The target is a DUF5615 domain-containing protein from Actinomycetota.

Target sequence: MRLLLDANLSPRGVAVKLRASGHDVLALAEAPALEGLSDPQVLELATAEERVLVTRNSRDFAPLAREWAEAQRPHAGLILIWTLDHSRFAEIVVGIERYLERWPSQKQWRGLTVAF

Starting nanobody, numbered sequentially along the chain: EVQLVESGGGQVETGGSLRLSCQASGSLSSIIFMAWFRQRPGKEREFVATIFMNAPFKTYGSSVKGRFTISRDNAKSTVYLQMNSLKPEDTAVYYCYAFKGGTPSWGQGTQVTVSS

The two are predicted to dock like this:
């Protein structure tokens, strides 16, 4: 699965484990060339790259996803993390992988927003 | 492994133009994006521009937006930086950068000197 991890997800704690499972992960925390992107730009990048966006900044991304839905502009998939702080690496990985197992095709994620 | 070779640097007067090239070789199929960074005298490396290999997505640092243009020629495995309206503040070593998830590759740099 092609993923984009927002900067508030740990590369060592989350991205490495997802890559070990065979996922193609772009982690913003590892890409200083992508520092300074706004939340709308991050969603645009994930959509253009056909990557499911995973973020702990659910407070800002949930309204953005609603704006896109109202405009009939599908994103490439969005996983919102509401309840787990940054350090809960194993639970974050399990939560992500459960959704990826439920929808194992990249195409199924078009316009799909889920949360945990 | 990816090897990156910059060229096109040199000395130019204020208001002039230069075009930098970065030719990539090695394992190219896994590159997600390429970028230009620069290091001005006495400063840390700073972001200049990014281009994604498989999406129509480009970004620019605020100090170069509108003056610099990043582009690519996939047949030549080359990324370009067109620098117009150059200022003395643009004097720096310019580095090519390739990101393949986790570990970036850097070129050795090419000097650009803008005289008043």

Every structure and binding effect described here is computed; none comes from measurement.

We begin with N54R and P56N in the binder's CDR2 and F99Y in CDR3. N54 grazes target E49, P56 has no lasting contact, and F99 rests on target L26, E30 and A31. Should we expect a downgrade from the starting design?

Prediction: No, an upgrade, and this design becomes the template, the best so far, on which further substitutions are made. R54 forms a salt bridge with target E49, N56 stays free, and Y99 keeps L26. The charge pairing may help, but no substitution is tested alone.

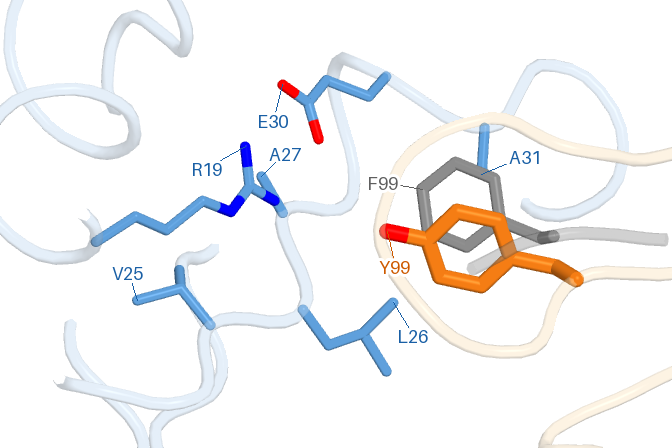
F99Y near target L26, E30 and A31, with the old side chain gray, the new one orange and target residues blue. Only one of the repeated predictions is pictured each time, with dashes for its possible hydrogen bonds; the text follows the consensus of the predictions, so the two can differ.

Next come F57Y in CDR2, and Y97F and Y99F in CDR3. F57 lies against target L37, Q41, E44 and L45, Y97 brushes A31 and A33, and Y99 touches L26. Should this design bind better or worse than the template?

Prediction: Worse. Y57 keeps only target L45, F97 loses touch, and F99 meets L26 and E30. Binder R54 also loses its E49 salt bridge. Each substitution adds or removes a hydroxyl, and we cannot tell which matters.

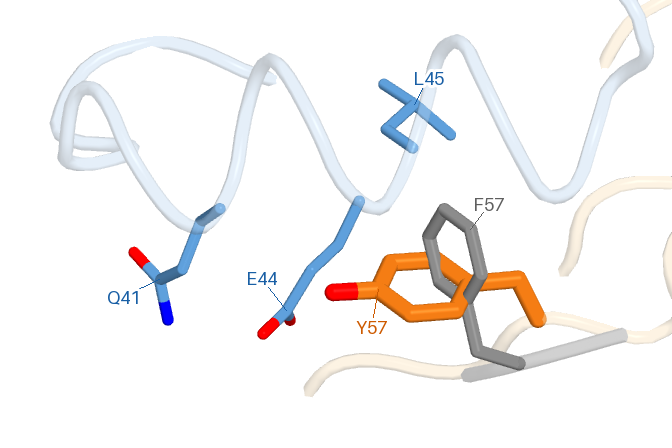
F57Y near target Q41, E44 and L45, with the old binder laid onto the new pose.

R54P replaces the CDR2 arginine that pairs with target E49. True or false: this design should outperform the template?

Prediction: False, it underperforms. P54 only skims E49, and binder T50 loses its hydrogen bond to the backbone of target A33. Proline removes the charge and restricts the loop, and either could explain the drop.

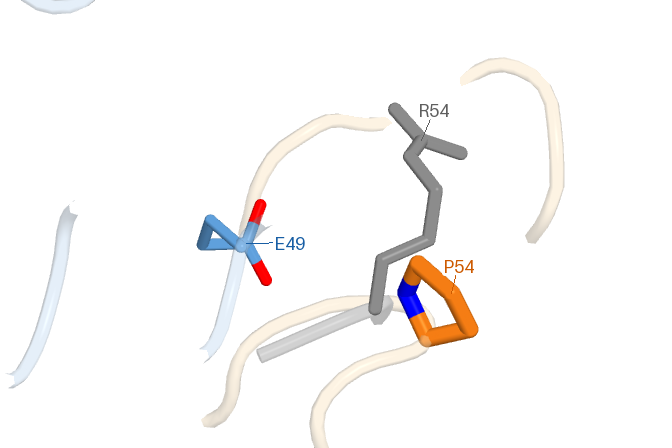
R54P near target E49, with the old binder laid onto the new pose.

Consider I32T and F33I in CDR1, with F52L in CDR2. I32 touches target E49, F33 covers A33 and L34, and F52 sits among L34, L37 and L45. Is the binder likely to become stickier?

Prediction: No, likely unchanged, so the template stays. T32 meets target L26, I33 keeps L34, and L52 reaches L34, L45 and E49. Aliphatic side chains seem able to serve this leucine-rich surface, though gains and losses could be cancelling.

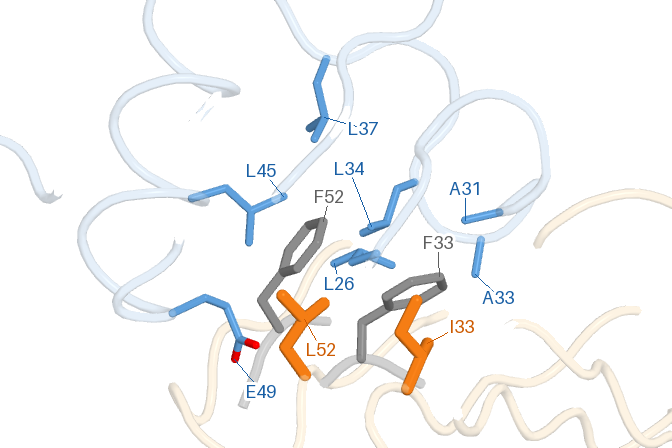
F52L and F33I among target L26, A33, L34, L37, L45 and E49.

Now take T50D in CDR2, with Y97W and Y99L in CDR3. T50 hydrogen-bonds to the backbone of target A33, Y97 lightly touches A31 and A33, and Y99 rests on L26. Should we count this as a downgrade?

Prediction: Yes, a large one. The complex cannot be modelled reliably, so there are no new contacts to read. A charge or a bulkier ring near target A33 might be hard to accommodate, but that is conjecture.

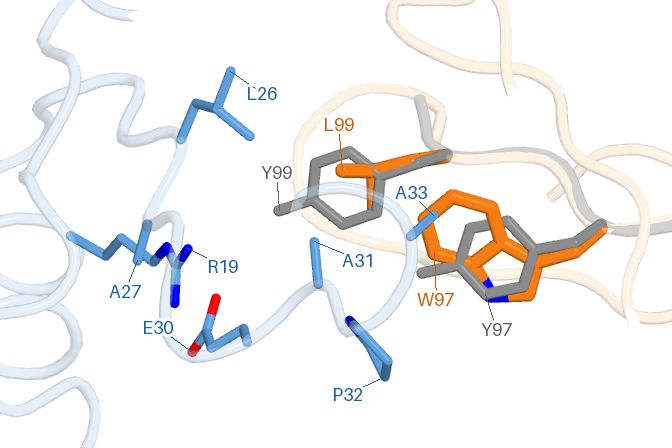
Y99L and Y97W near target L26, E30, A31 and A33, with the variant laid onto the earlier design's pose.

Suppose we make I32E and F33L in CDR1, and G101D in CDR3. I32 contacts target E49, F33 contacts A33 and L34, and G101 has no stable partner. Would you expect better or worse binding?

Prediction: Worse; binding drops. E32 sits near target D24, L33 keeps L34, and D101 finds no partner. Binder R54 trades target E49 for E50. Repulsion between binder E32 and target D24 is plausible, though this design cannot separate the substitutions.

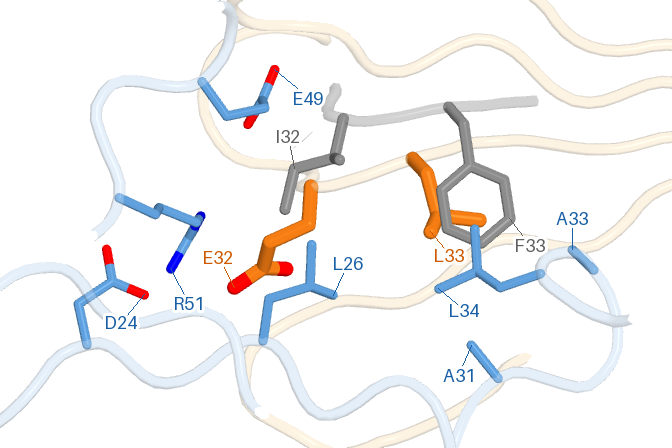
I32E and F33L near target D24, A33, L34 and E49.

F52L now comes with N56Y in CDR2 and Y99Q in CDR3. F52 touches target L34, L37 and L45, N56 makes no lasting contact, and Y99 touches L26. True or false: this should beat the template?

Prediction: False, the two tie, and the template stays. L52 holds target L34 and L45, while neither Y56 nor Q99 engages the target. Leucine again looks adequate at 52, and the tyrosine at 99 appears dispensable in this setting.

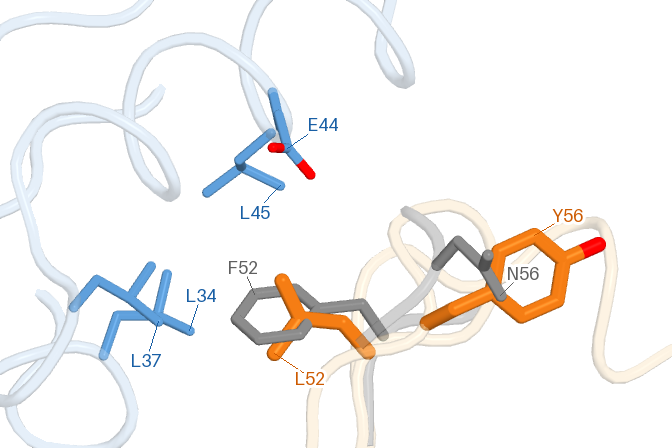
F52L and N56Y near target L34, L37, E44 and L45.

T50G removes the CDR2 side chain that hydrogen-bonds to the backbone of target A33. Is that likely to make the binder stickier?

Prediction: No, likely unchanged, and we keep the template. G50 loses contact and the binder shifts, bringing its F52 against target E49 and its R54 from E49 to R2. The hydrogen bond seems dispensable, perhaps because the binder can settle differently.

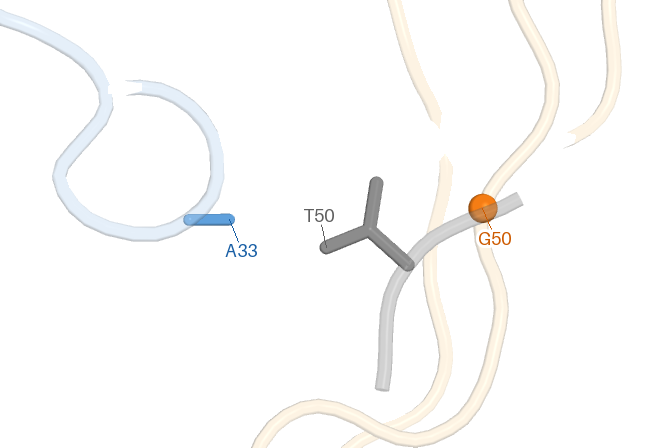
T50G beside target A33.

What about F33L alone, replacing the CDR1 ring that lies on target A33 and L34? Should we expect a downgrade?

Prediction: No, an upgrade, and this is the new template. L33 keeps only target L34. Binder F52 gives up target L37 for L26 and E49, while binder R54 leaves E49 to lie near R2 and pair with E50. The smaller side chain may let CDR2 seat better. This also suggests that the acidic substitutions caused the earlier loss with I32E, F33L and G101D.

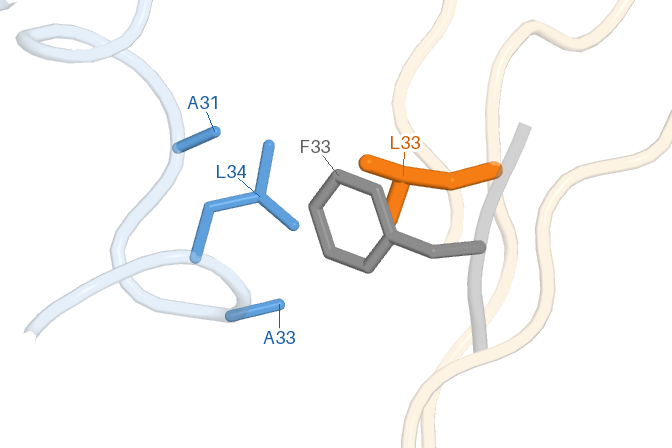
F33L near target A31, A33 and L34.

A55Y changes a CDR2 alanine that nestles against target A48 and E49, its backbone hydrogen-bonded to E49. Should binding be better or worse?

Prediction: Worse. Y55 touches target E49 and E50 and hydrogen-bonds to E50, but it leaves A48, and binder R54 loses its E50 salt bridge. The large ring probably disturbs a close fit that its new hydrogen bond cannot repay.

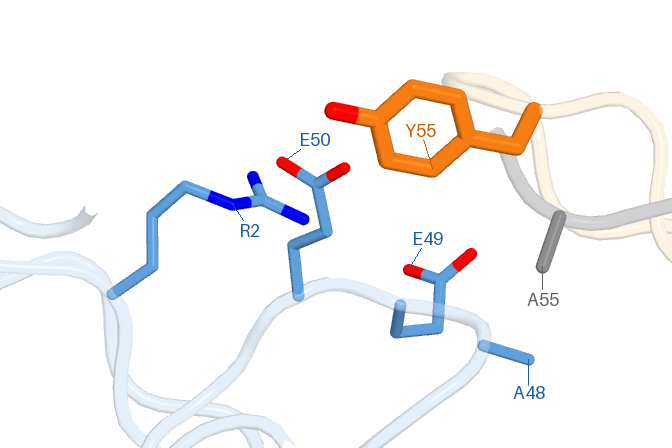
A55Y near target R2, A48, E49 and E50.

F52Y adds a hydroxyl to the CDR2 ring that sits among target L26, L34, L45 and E49. True or false: this should outperform the template?

Prediction: False, it falls far behind. Y52 touches target L34, L37 and L45, binder F47 loses target A33, and binder R54 switches from E50 to E49. Since leucine appears tolerated at 52, the likely problem is fitting a polar hydroxyl among the target's leucines.

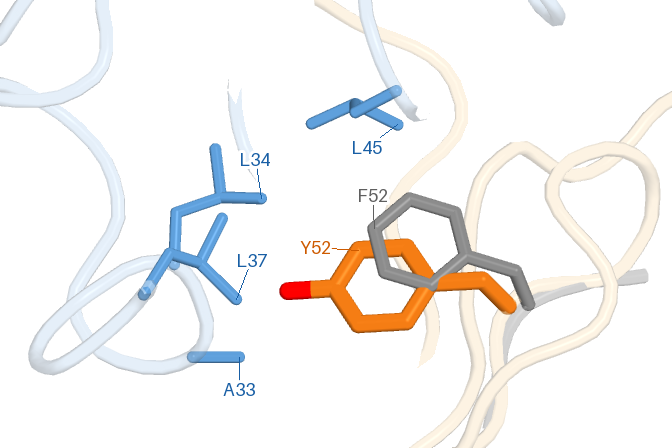
F52Y near target A33, L34, L37 and L45, with the old binder laid onto the new pose.

Take M53L and K58E in CDR2, with P104N in CDR3. None of the old residues is in sustained contact with the target. Is a stickier binder likely?

Prediction: Yes, likely stickier, and all three substitutions enter the template. L53 and E58 remain out of contact, but N104 hydrogen-bonds to the backbone of target E30. Binder F57 gains target E44, and binder Y99 gains A31. Asparagine offers a hydrogen-bond donor that proline lacks, which may anchor CDR3, though the credit belongs to the set.

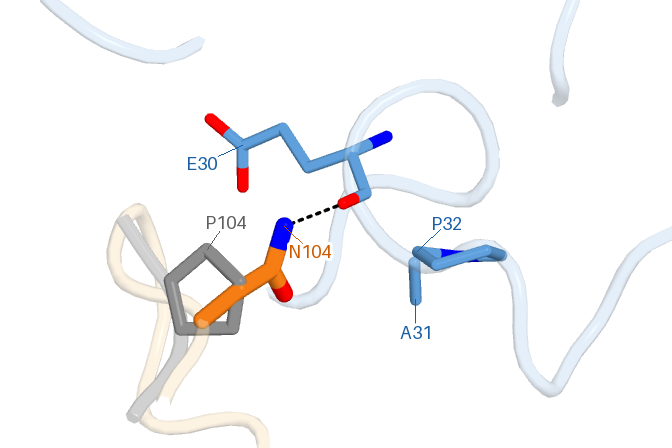
P104N near target E30, A31 and P32.

G101D by itself changes a CDR3 glycine that now skims target R19, V25 and E30. Should we consider this a downgrade?

Prediction: Yes, a large downgrade. D101 finds no partner, and the backbone of binder G102 loses its hydrogen bond to target E30. Binder F52 and F57 lose target E49 and E44, respectively. The loop may need glycine's small size or flexibility, and an acid near E30 could add repulsion.

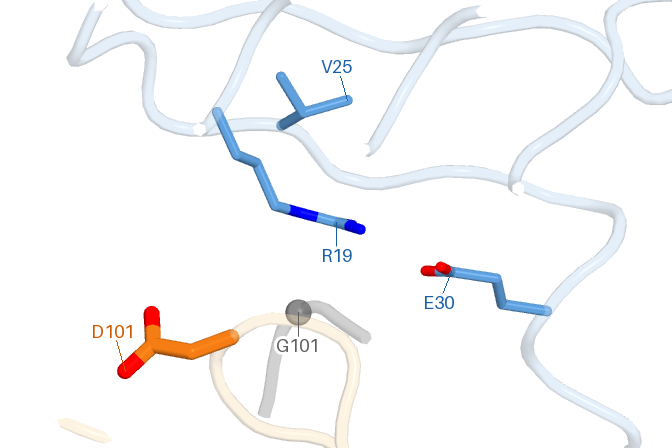
G101D near target R19, V25 and E30.

Here we combine L33Y in CDR1, F52Y in CDR2 and G102E in CDR3. L33 touches target L34, F52 touches L26, L34, L45 and E49, and the G102 backbone bonds to E30. Should binding improve or drop?

Prediction: It drops sharply. The binder shifts, with Y33 and Y52 hydrogen-bonding to the backbone of target P32 and A33, respectively, while E102 loses contact. F52Y alone already carries a large predicted cost, so it may explain much of this. New hydrogen bonds need not mean a better design.

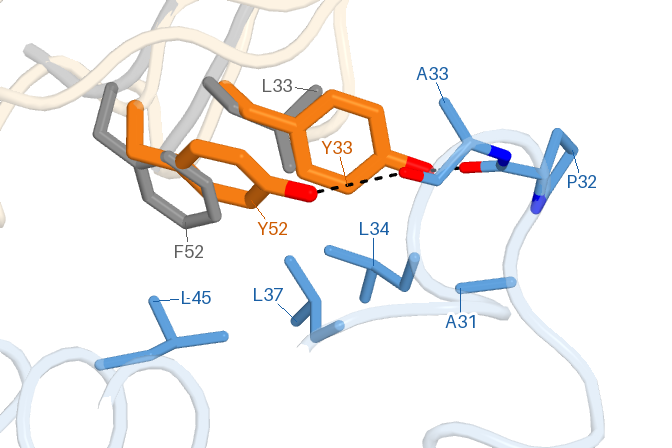
F52Y and L33Y near target P32, A33, L34 and L45, with the old binder laid onto the new pose.

Consider T50S in CDR2, with Y97K and G101P in CDR3. T50 bonds to the backbone of target A33, Y97 lies on P32 and A33, and G101 grazes R19, V25 and E30. True or false: this should outperform the template?

Prediction: False, it does far worse, and no trustworthy binding arrangement emerges. Lysine may suit the nonpolar target P32 and A33 poorly, and proline may distort CDR3, but we have no contacts to check either idea.

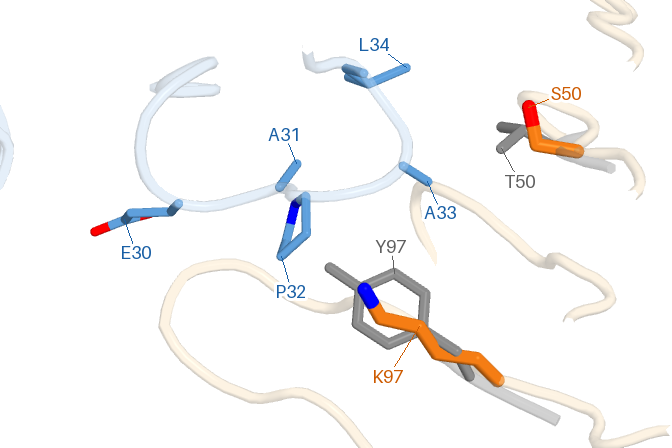
Y97K and T50S near target P32, A33 and L34.

Now try F57I in CDR2, with Y97W and G101L in CDR3. F57 leans on target E44 and L45, Y97 on P32 and A33, and G101 lies lightly by R19, V25 and E30. Is this likely to be stickier?

Prediction: No, likely much less sticky. I57 touches target A48 instead, W97 spreads over A31, P32 and A33, and L101 brushes R19 and D24. Binder T50 and G102 lose their hydrogen bonds to the target. The loss at G102 echoes G101D, suggesting that a side chain at 101 unsettles the loop, though the other substitutions may contribute.

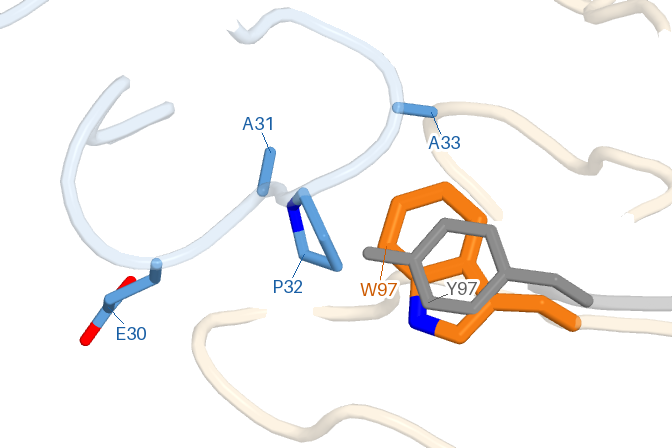
Y97W near target E30, A31, P32 and A33.

Suppose we make T50V and F52M in CDR2, and G102K in CDR3. T50 bonds to the backbone of target A33, F52 contacts L26, L34, L45 and E49, and the G102 backbone bonds to E30. Should we expect a downgrade?

Prediction: Yes, a downgrade. V50 rests against target A33 and L34, M52 keeps only L45 and E49, and K102 disengages. Binder R54 loses its E50 salt bridge, although binder T59 gains a hydrogen bond to target Q41. Thinner leucine coverage at 52 and the lost E30 bond are both plausible causes.

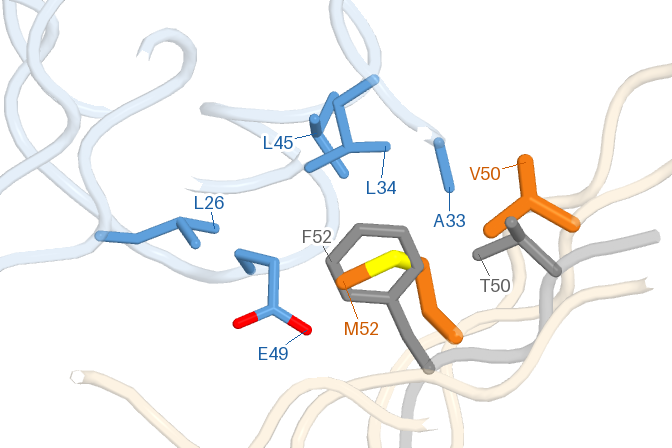
F52M and T50V near target L26, A33, L34, L45 and E49.

Take I32P in CDR1, F57Q in CDR2 and Y99M in CDR3. I32 touches target L26, and F57 touches E44 and L45. Y99 covers target L26, E30 and A31 and hydrogen-bonds to R19, E30 and the A27 backbone. Should this bind better or worse?

Prediction: Far worse. P32 of the binder only grazes target R51, and Q57 only grazes A48. M99 preserves the packing but none of the hydrogen bonds, and binder G102 loses target E30. Lost nonpolar contact and lost polar anchoring may both matter.

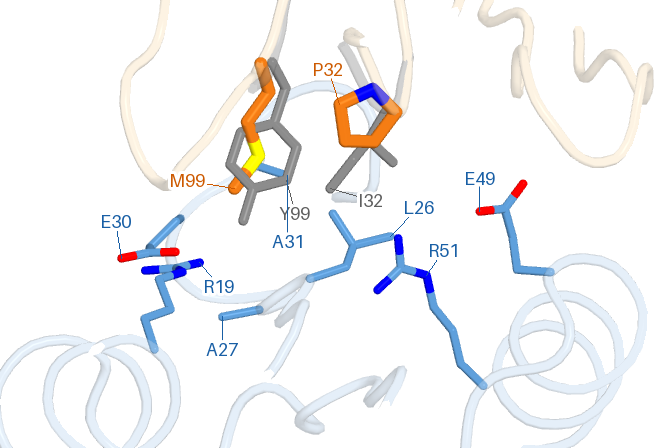
Y99M and I32P near target R19, L26, A27, E30 and R51.

The best design overall carries F33L, M53L, N54R, P56N, K58E, F99Y and P104N. It is predicted to bind far better than the start, with a confidently modelled interface.

Its sequence: EVQLVESGGGQVETGGSLRLSCQASGSLSSIILMAWFRQRPGKEREFVATIFLRANFETYGSSVKGRFTISRDNAKSTVYLQMNSLKPEDTAVYYCYAYKGGTNSWGQGTQVTVSS

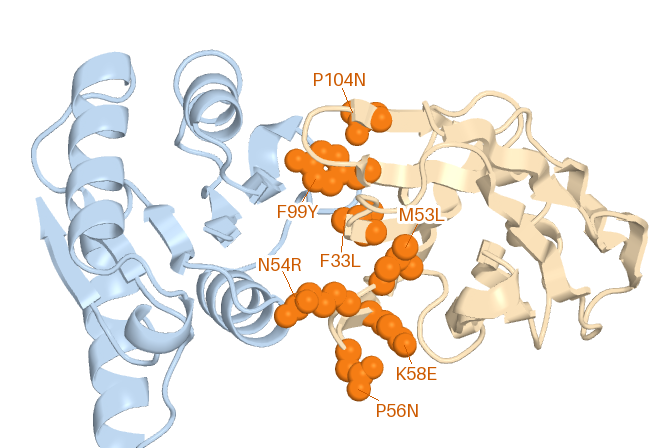
The whole final complex, with the target pale blue, the binder pale orange and side chains that differ from the start as orange spheres.

So what does this target want? The predictions favor nonpolar side chains over its L26, L34 and L45: isoleucine at binder 32, leucine at 33, and phenylalanine at 52 and 57, with leucine apparently tolerated at 52. Binder F37, F47 and Y97 cover the target's P32–A33 stretch, where T50 adds a hydrogen bond that seems optional. Beside the target's acidic E49 and E50, the predictions favor arginine at binder 54 and a small residue at 55.

Around target E30, they favor a CDR3 that can hydrogen-bond through Y99, the G102 backbone and N104, with glycine kept at 101. The support for 32, 57, 97, 99, 102 and 104 comes from contacts and combined substitutions, so it is less certain.

The clearest things to avoid, each predicted to weaken binding on its own, are tyrosine at binder 52 or 55, proline at 54 and aspartate at 101. An acid at binder 32, near target D24, is also suspect.